# Side-chain edits in a minibinder against an HscB homolog

The target is the co-chaperone protein HscB homolog from Colwellia psychrerythraea.

Target sequence: MNYFQLFNIEVSFDVDLQQLSSSYQTLQKTVHPDKFAHASEQEQRIAVQKSAQINDAYQTLKNPLQRAEYILVQRSVEMPNEQHSFQDTSFLMRQMELREMLEDVRHSGDVDAALLEVQSVLSTEYLQLSQVMRTQISENNAASNSAACDNLRKLKFYQKLNIEVDRLEDSLFDD

Starting binder, the initial template: MRARARQRFGGGPPHYRAIVAKVLAKLSDYEGVLAMSDDEFDAFMERTEAEVLASENFNDDDIYLIKRLFKLLKRRFKRIKKRRRQ

Predicted starting complex, target first:
């Protein structure tokens, strides 16, 4: 039973997050430890395992990058050999440029403006790639799914870089 | 199939300016916000973000924008509060 079936929702990248949350809460009530407090030790272990499985499925579908990865894995998407290499090389150059921008923030004459610029660039590029990946997943063919996997990897880089930017911001402004 | 997705999510995210206006309306009492303790301010911003996110069934891109906007505003208010203590 896949995660969409578990929550009784349609298989799609476009998920109604309120419906997903409601289904999650309903399922967790059925396996809550309080309902098994007087059960055998084995029954308690099974309830804990089931609750963890429900939570893992929920976290996967709640998070758009994990949701995309899950969908693409379920489609058994093949990795593009030649195109992946070219896109990775071009994207490696962009990674270096973005990391250089982040490194330059501390040495800027206006740290607040430099940080805002980096955050704006990251948000713009993330959202552009996210919208492209969403369309590719919806098209659901061999080429579009392969391209979606490539964009998913790029979006994960932006997510990691946003974490680095958040840490820099905390170090500059948080006492 | 595509028509259903468009219908469910309105054919795209809400206009960015509308999101910004909704957030700024919640922060219109500037002096009240600046007078809060650090703990009160953190709780207020967290509650306000939750209220905005709950006001509509936003898609993932809008949720991303809203969270980034609140982070930027939180930083701006904290900097202004710090300067006023000096």
């Amino acid at each position: 039973m896949n995660y969409f079936q578990l929550f009784n929702i349609e298989v799609s990248f476009d998920v109604d997050l309120q419906q997903l949350s409601s289904s999650y809460q309903t399922l967790q009530k059925t396996v809550h430890p309080d309902k098994f407090a007087h059960a055998s030790e084995q029954e308690q272990r099974i309830a804990v395992q089931k609750s963890a499985q429900i939570n893992d499925a929920y976290q996967t579908l709640k998070n758009p990058l994990q949701r995309a990865e899950y969908i693409l894995v379920q489609r058994s998407v093949e990795m593009p050999n030649e195109q992946h290499s070219f896109q990775d090389t071009s994207f490696l150059m962009r990674q270096m440029e973005l990391r250089e921008m982040l490194e330059d923030v501390r040495h800027s004459g206006d740290v607040d403006a430099a940080l805002l610029e980096v955050q704006s660039v990251l948000s713009t590029e993330y959202l552009q790639l996210s919208q492209v990946m969403r369309t590719q997943i919806s098209e659901n063919n061999a080429a579009s799914n392969s391209a979606a996997c490539d964009n998913l990897r790029k979006l994960k880089f932006y997510q990691k870089l946003n974490i680095e930017v958040d840490r820099l911001e905390d170090s500059l402004f948080d006492d | 199939m595509r028509a259903r997705a468009r219908q469910r999510f309105g054919g795209g995210p809400p206009h960015y300016r509308a999101i910004v206006a909704k957030v700024l309306a919640k922060l219109s009492d500037y002096e009240g916000v600046l007078a809060m303790s650090d703990d009160e301010f953190d709780a207020f911003m967290e509650r306000t973000e939750a209220e905005v996110l709950a006001s509509e069934n936003f898609n993932d891109d809008d949720i991303y924008l809203i969270k980034r906007l609140f982070k930027l505003l939180k930083r701006r208010f904290k900097r202004i509060k710090k300067r006023r203590r000096q």

All structures and binding effects here are inferred by computation, not observed experimentally.

## Leu27Phe and Leu72Ile

Binder Leu27, in helix 2, has no steady contact with the target, while Leu72, in helix 5, rests against target Leu116. Changing them to phenylalanine and isoleucine is predicted to stabilize the complex greatly, and this variant becomes the template.

The binder shifts, bringing Ile72 against target Gln119 and its own Tyr16 against target Leu127. Isoleucine branches closer to the backbone and may seat the helix better, but Phe27, still away from the interface, could contribute through the fold.

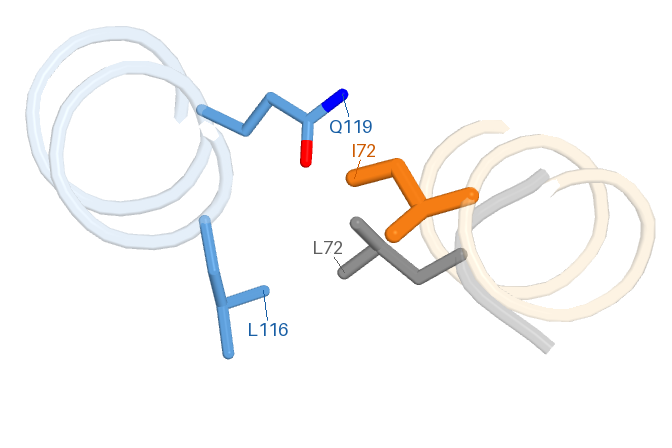
Leu72Ile near target Leu116 and Gln119, with the old side chain gray, the new one orange and target residues blue. Throughout, dashed lines are the polar contacts of just the one model drawn; the text counts only contacts that most of the models share.

## Ala5Trp and Arg79Ile

Ala5, in binder helix 1, only grazes the target. Arg79, in helix 5, forms salt bridges with target Asp112 and Glu169 and lies against Phe173. The pair of edits is expected to hurt, so the template stays.

Trp5 reaches target Leu116, and Ile79 touches target Glu169 and Phe173 but cannot pair with an acid. The lost charge may outweigh the added packing.

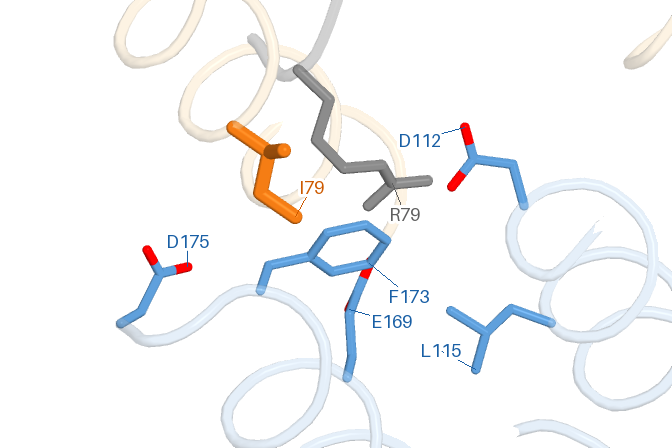
Arg79Ile with target Asp112, Glu169 and Phe173.

## Arg8Tyr and Asp61Lys

Binder Arg8, in helix 1, has no consistent partner. Asp61, in helix 5, touches target Leu127, hydrogen-bonds to Ser130 and forms a salt bridge with Arg134. With both edits, the modelled interaction gets much weaker, and neither is kept.

The binder cannot be placed reliably, so its new contacts are unknown. Repulsion between Lys61 and target Arg134 is a plausible cause.

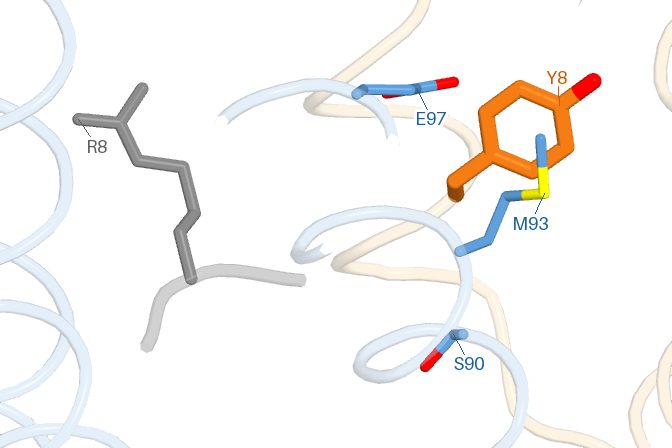
Arg8Tyr, with the template overlaid on the variant, near target Ser90, Met93 and Glu97.

## Asp60Trp and Tyr64Trp

Both positions lie in binder helix 5. Asp60 rests on target Pro64 and pairs with Arg67; binder Tyr64 lies against target Tyr126 and Leu127 and hydrogen-bonds to Asn162. Two tryptophans here are predicted to destabilize the complex severely and are dropped.

No dependable arrangement emerges. Added bulk and the loss of a salt bridge are both possible reasons.

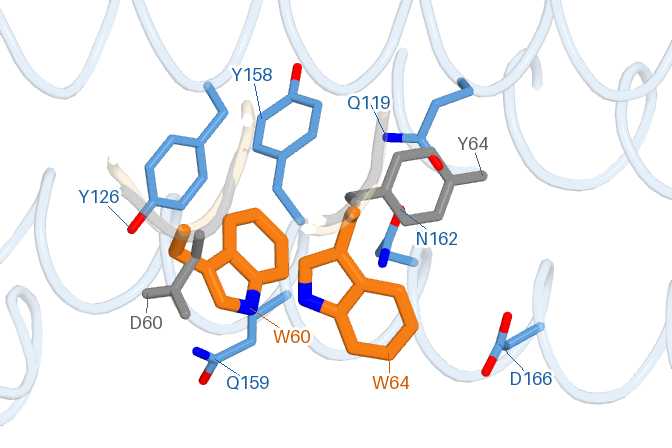
Asp60Trp and Tyr64Trp in an overlay, with target Tyr126, Tyr158 and Asn162.

## Arg79Tyr and Arg83Met

These arginines in binder helix 5 both pair with target Asp112, and Arg79 also engages target Glu169 and Phe173. Replacing them weakens the modelled interaction, leaving the template unchanged.

Tyr79 retains only the contact with target Phe173, and Met83 finds no steady partner. As with Ile79, packing alone seems a poor substitute for positive charge beside this acidic patch.

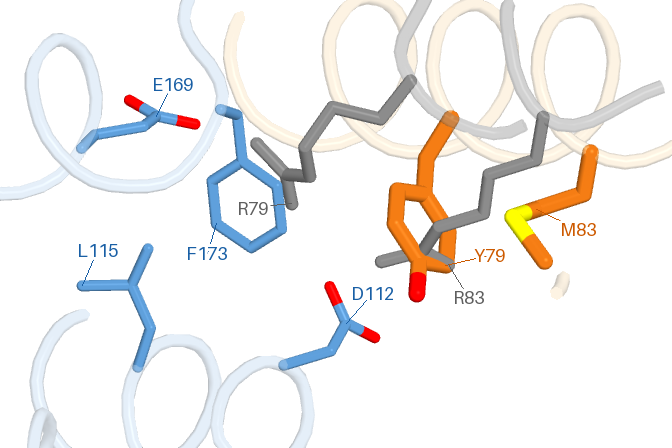
Arg79Tyr and Arg83Met with target Asp112, Glu169 and Phe173.

## Phe9Arg and Lys71Asn

Binder Phe9, in helix 1, makes no lasting target contact, whereas Lys71, in helix 5, pairs with target Asp166. Predicted stability is about the same after the edits, which are not adopted.

Arg9 remains unengaged, and Asn71 just brushes target Asp166. The lysine's salt bridge may be dispensable, or new contacts elsewhere may compensate.

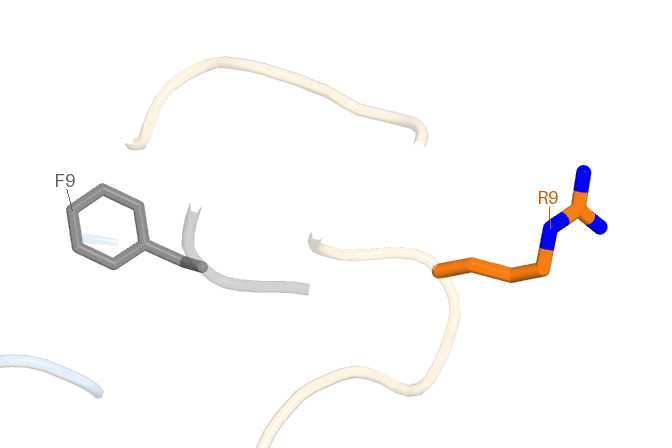
Phe9Arg in an overlay, with no target residue near enough to draw.

## Asp61Met and Tyr64Met

Methionines replace binder Asp61, the partner of target Ser130 and Arg134, and binder Tyr64, which hydrogen-bonds to target Asn162. This is expected to hurt badly, and the template stands.

The binder docks differently, with Met61 among target Leu122, Tyr126, Tyr158 and their neighbours, and Met64 against target Asn162. The original polar contacts probably help specify where the helix sits.

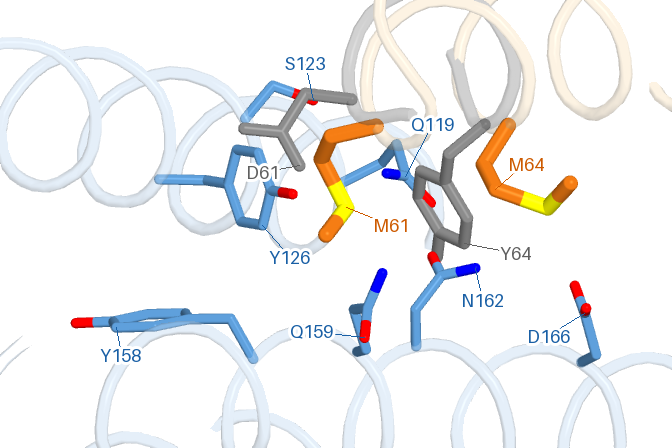
Asp61Met and Tyr64Met in an overlay, with target Tyr126, Tyr158 and Asn162.

## Ala5Val

Binder Ala5 makes only glancing contact with target Met101 and Glu117. With valine there, the modelled interaction gets stronger, and the variant becomes the template.

Val5 settles against target Leu116, and binder Tyr64 gains contact with target Ser123, although binder Arg83 loses its salt bridge. A somewhat larger hydrophobic group probably covers the leucine better. Trp5 reached it too, but that variant also lacked Arg79.

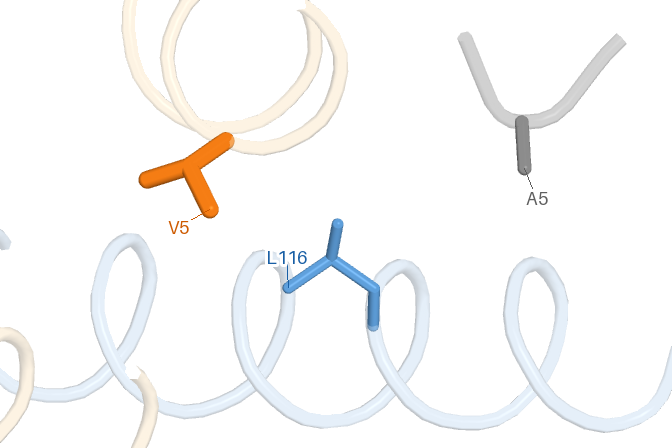
Ala5Val in an overlay, with target Leu116.

## Tyr64Trp and Arg76Ala

Binder Tyr64 now lies across target Ser123, Tyr126 and Leu127. Arg76, further along helix 5, holds target Asp112 by both side chain and backbone. Together the edits are expected neither to help nor to hurt, so the template is retained.

Trp64 preserves the packing but loses the hydrogen bond to target Asn162, which binder Arg68 now supplies. Ala76 scarcely reaches the target. Another aromatic ring thus appears tolerable at position 64 in this setting.

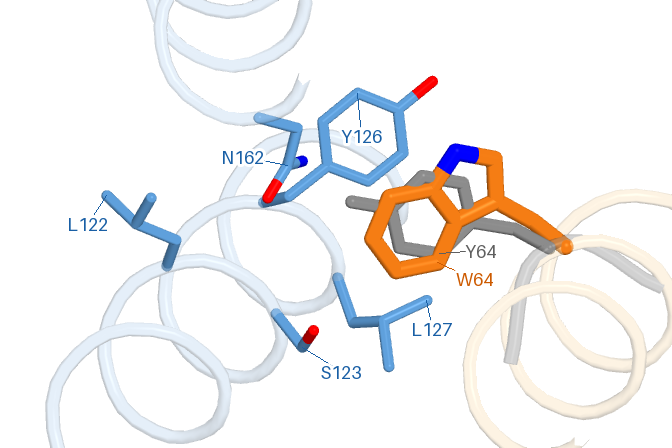
Tyr64Trp with target Ser123, Tyr126, Leu127 and Asn162.

## Phe9Ser and Asp60Trp

In this template, binder Phe9 touches target Ser120, and Asp60 still meets target Pro64 and Arg67. The modelled interaction becomes far weaker with these edits, and both are discarded.

The prediction gives no trustworthy placement. Both variants carrying Trp60 behave this way, which casts suspicion on that edit without isolating it.

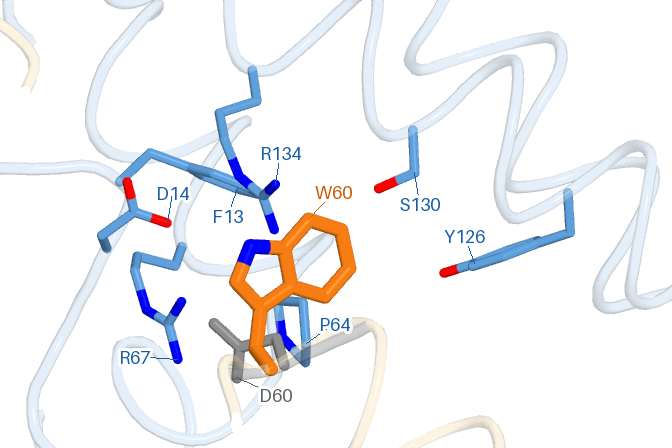
Asp60Trp with target Phe13, Pro64 and Arg67.

## Arg4Ser and Asp60Ser

Arg4, in binder helix 1, forms salt bridges with target Asp110 and Asp112, as binder Asp60 does with target Arg67. Serine at both positions is predicted to destabilize the complex greatly and is not carried forward.

Ser4 makes little contact. Ser60 touches target Phe13 and Pro64 and hydrogen-bonds to Arg67, while binder Asp61 and Tyr64 slip off target Leu127. A neutral hydrogen bond may anchor this end of the helix less well than a charge pair.

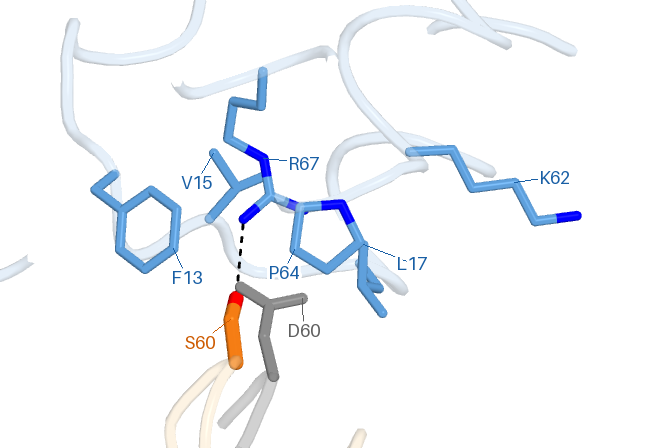
Asp60Ser with target Phe13, Pro64 and Arg67.

## Asp61Trp

Here the only edit is to binder Asp61, which contacts target Leu127, Ser130 and Arg134. Tryptophan is expected to hurt a great deal, so aspartate stays.

The binder adopts another orientation, with Trp61 on much the same patch that Met61 found. Broad packing there apparently cannot replace a small acid matched to a hydroxyl and a positive charge.

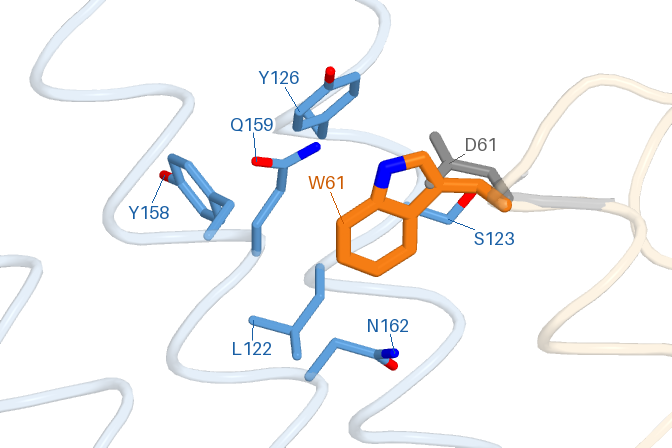
Asp61Trp in an overlay, with target Leu122, Tyr126, Tyr158 and Asn162.

## Ile72Asn

Binder Ile72 sits against target Gln119, and asparagine offers similar size with a polar amide. The modelled interaction weakens sharply, and the template keeps isoleucine.

No reliable docking remains to inspect. The position probably needs a nonpolar surface, since burying an amide without suitable hydrogen-bond partners is costly.

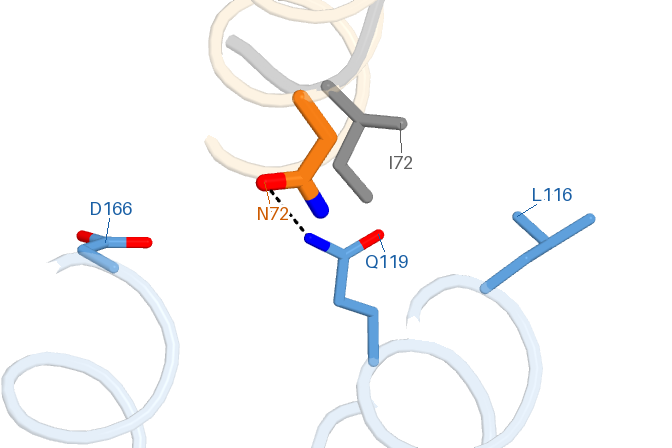
Ile72Asn with target Leu116, Gln119 and Asp166.

## Arg68Asn and Arg76Phe

In binder helix 5, Arg68 pairs with target Asp166, and Arg76 with target Asp112. A large destabilization is predicted when both are replaced, and the variant is set aside.

Asn68 hydrogen-bonds to target Ser123, and Phe76 lies on target Leu116, which binder Val5 no longer touches. Because losing Arg76 was tolerated earlier, the missing charge at 68 or the ring at 76 is the likelier cause.

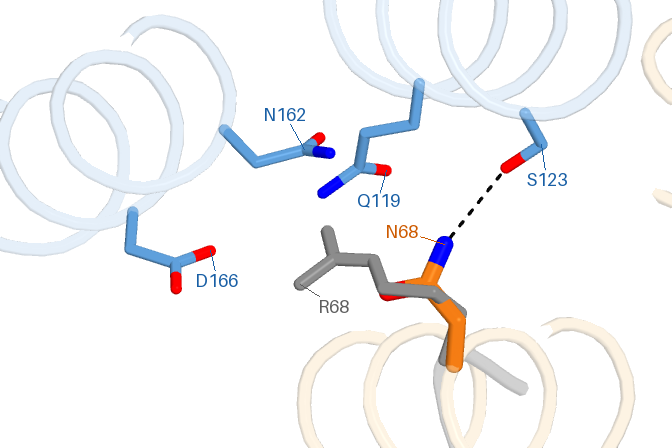
Arg68Asn with target Ser123, Asn162 and Asp166.

## Asn59Tyr and Arg76Ile

Binder Asn59, in the loop before helix 5, lightly touches target Arg134, while Arg76 holds target Asp112. These edits are expected to hurt severely, and the template is unchanged.

The binder's position becomes uncertain, so contacts do not explain the result or show which edit is responsible.

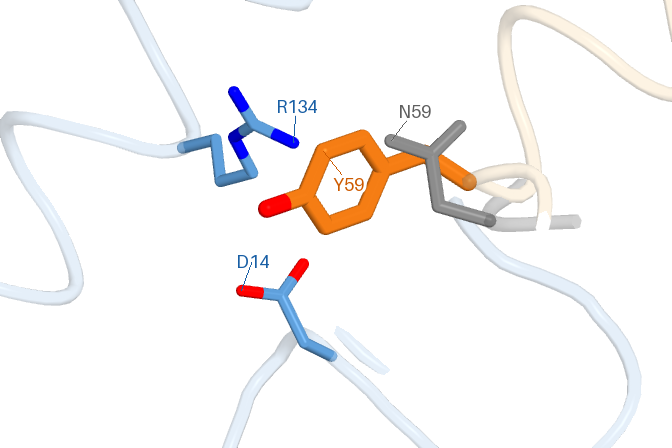
Asn59Tyr with target Asp14 and Arg134.

## Arg4Ala and Arg8Ala

In binder helix 1, Arg4 pairs with target Asp110 and Asp112. Binder Arg8 now pairs with target Glu117, touches Leu116 and hydrogen-bonds through its backbone to Ser120. Trimming both to alanine is predicted to stabilize the complex, making this the new template.

Ala8 keeps the contacts with target Leu116 and Ser120, and Ala4 skims that leucine. Contacts alone do not explain the gain. Exposed salt bridges may be worth little here, while alanine favors a helix and has no flexible chain to immobilize.

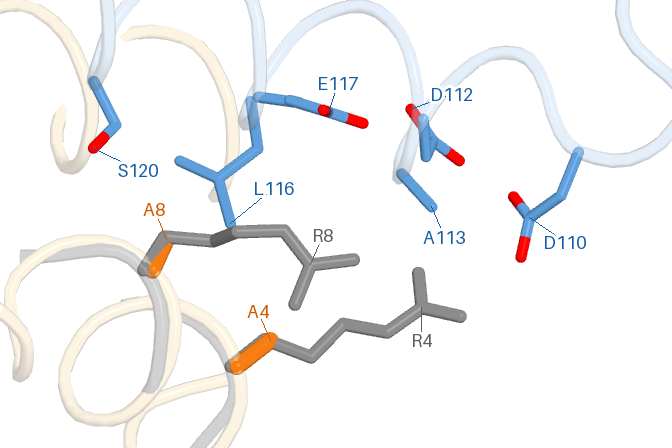
Arg4Ala and Arg8Ala with target Asp110, Asp112, Leu116, Glu117 and Ser120.

## Phe9His and Tyr64Trp

Binder Phe9 rests on target Ser120, and Tyr64 combines ring packing with its hydrogen bond to target Asn162. Exchanging both rings makes the modelled interaction weaker, so neither edit is kept.

His9 and Trp64 preserve the packing partners, but the hydrogen bond disappears. Since Trp64 was tolerated alongside Ala76, the more polar histidine may be responsible, though the template also differs.

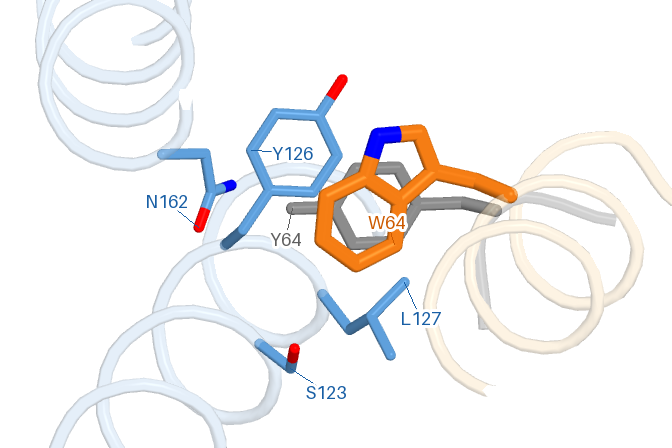
Tyr64Trp beside target Ser123, Tyr126, Leu127 and Asn162.

## Asp61Thr and Tyr64Asn

Binder Asp61 and Tyr64 both touch target Leu127 and between them make polar contacts with target Ser130, Arg134 and Asn162. Small, neutral replacements are predicted to destabilize the complex greatly and are rejected.

The binder sits differently, and neither new residue holds a steady contact. Polarity alone seems insufficient without the charge and the ring.

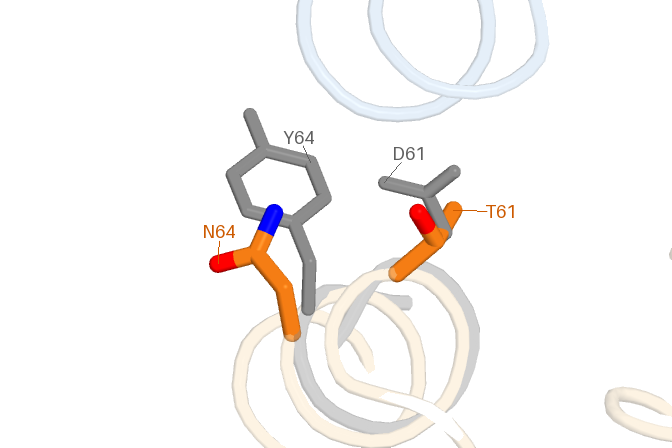
Asp61Thr and Tyr64Asn in an overlay, with no target residue near enough to draw.

## The overall best design and what the target wants

The best design carries Arg4Ala, Ala5Val, Arg8Ala, Leu27Phe and Leu72Ile. Its interface is confidently modelled, and its predicted interaction is far stronger than the starting binder's.

Final sequence: MRAAVRQAFGGGPPHYRAIVAKVLAKFSDYEGVLAMSDDEFDAFMERTEAEVLASENFNDDDIYLIKRLFKILKRRFKRIKKRRRQ

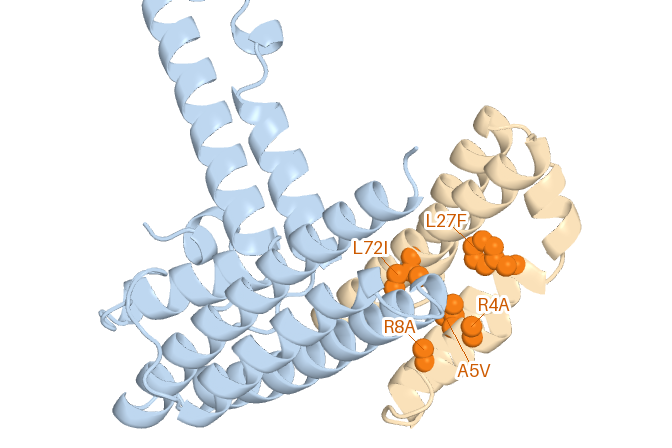
The final complex, with the target pale blue, the binder pale orange and side chains that differ from the start as orange spheres.

The predictions favor an interface carried by binder helix 5. At one end, they favor small acids at positions 60 and 61, facing target Arg67 and Arg134, although only Asp61 is tested alone. In the middle, they favor an aromatic ring at 64, against target Tyr126 and Leu127, and nonpolar isoleucine at 72. Positive side chains at 68, 75 and 79 complement the target's acidic patch of Asp112, Asp166, Glu169 and Asp170, though Arg75 is never edited and the other two change only in paired edits. Binder Lys71 and Arg76 appear more negotiable, depending on the replacement.

On binder helix 1, the predictions favor compact nonpolar residues at 4, 5 and 8 around target Leu116, and probably phenylalanine at 9. They argue against neutralizing or reversing the binder's two anchoring acids, placing a polar group at 72, or trading the charge at 68 or 79 for other contacts.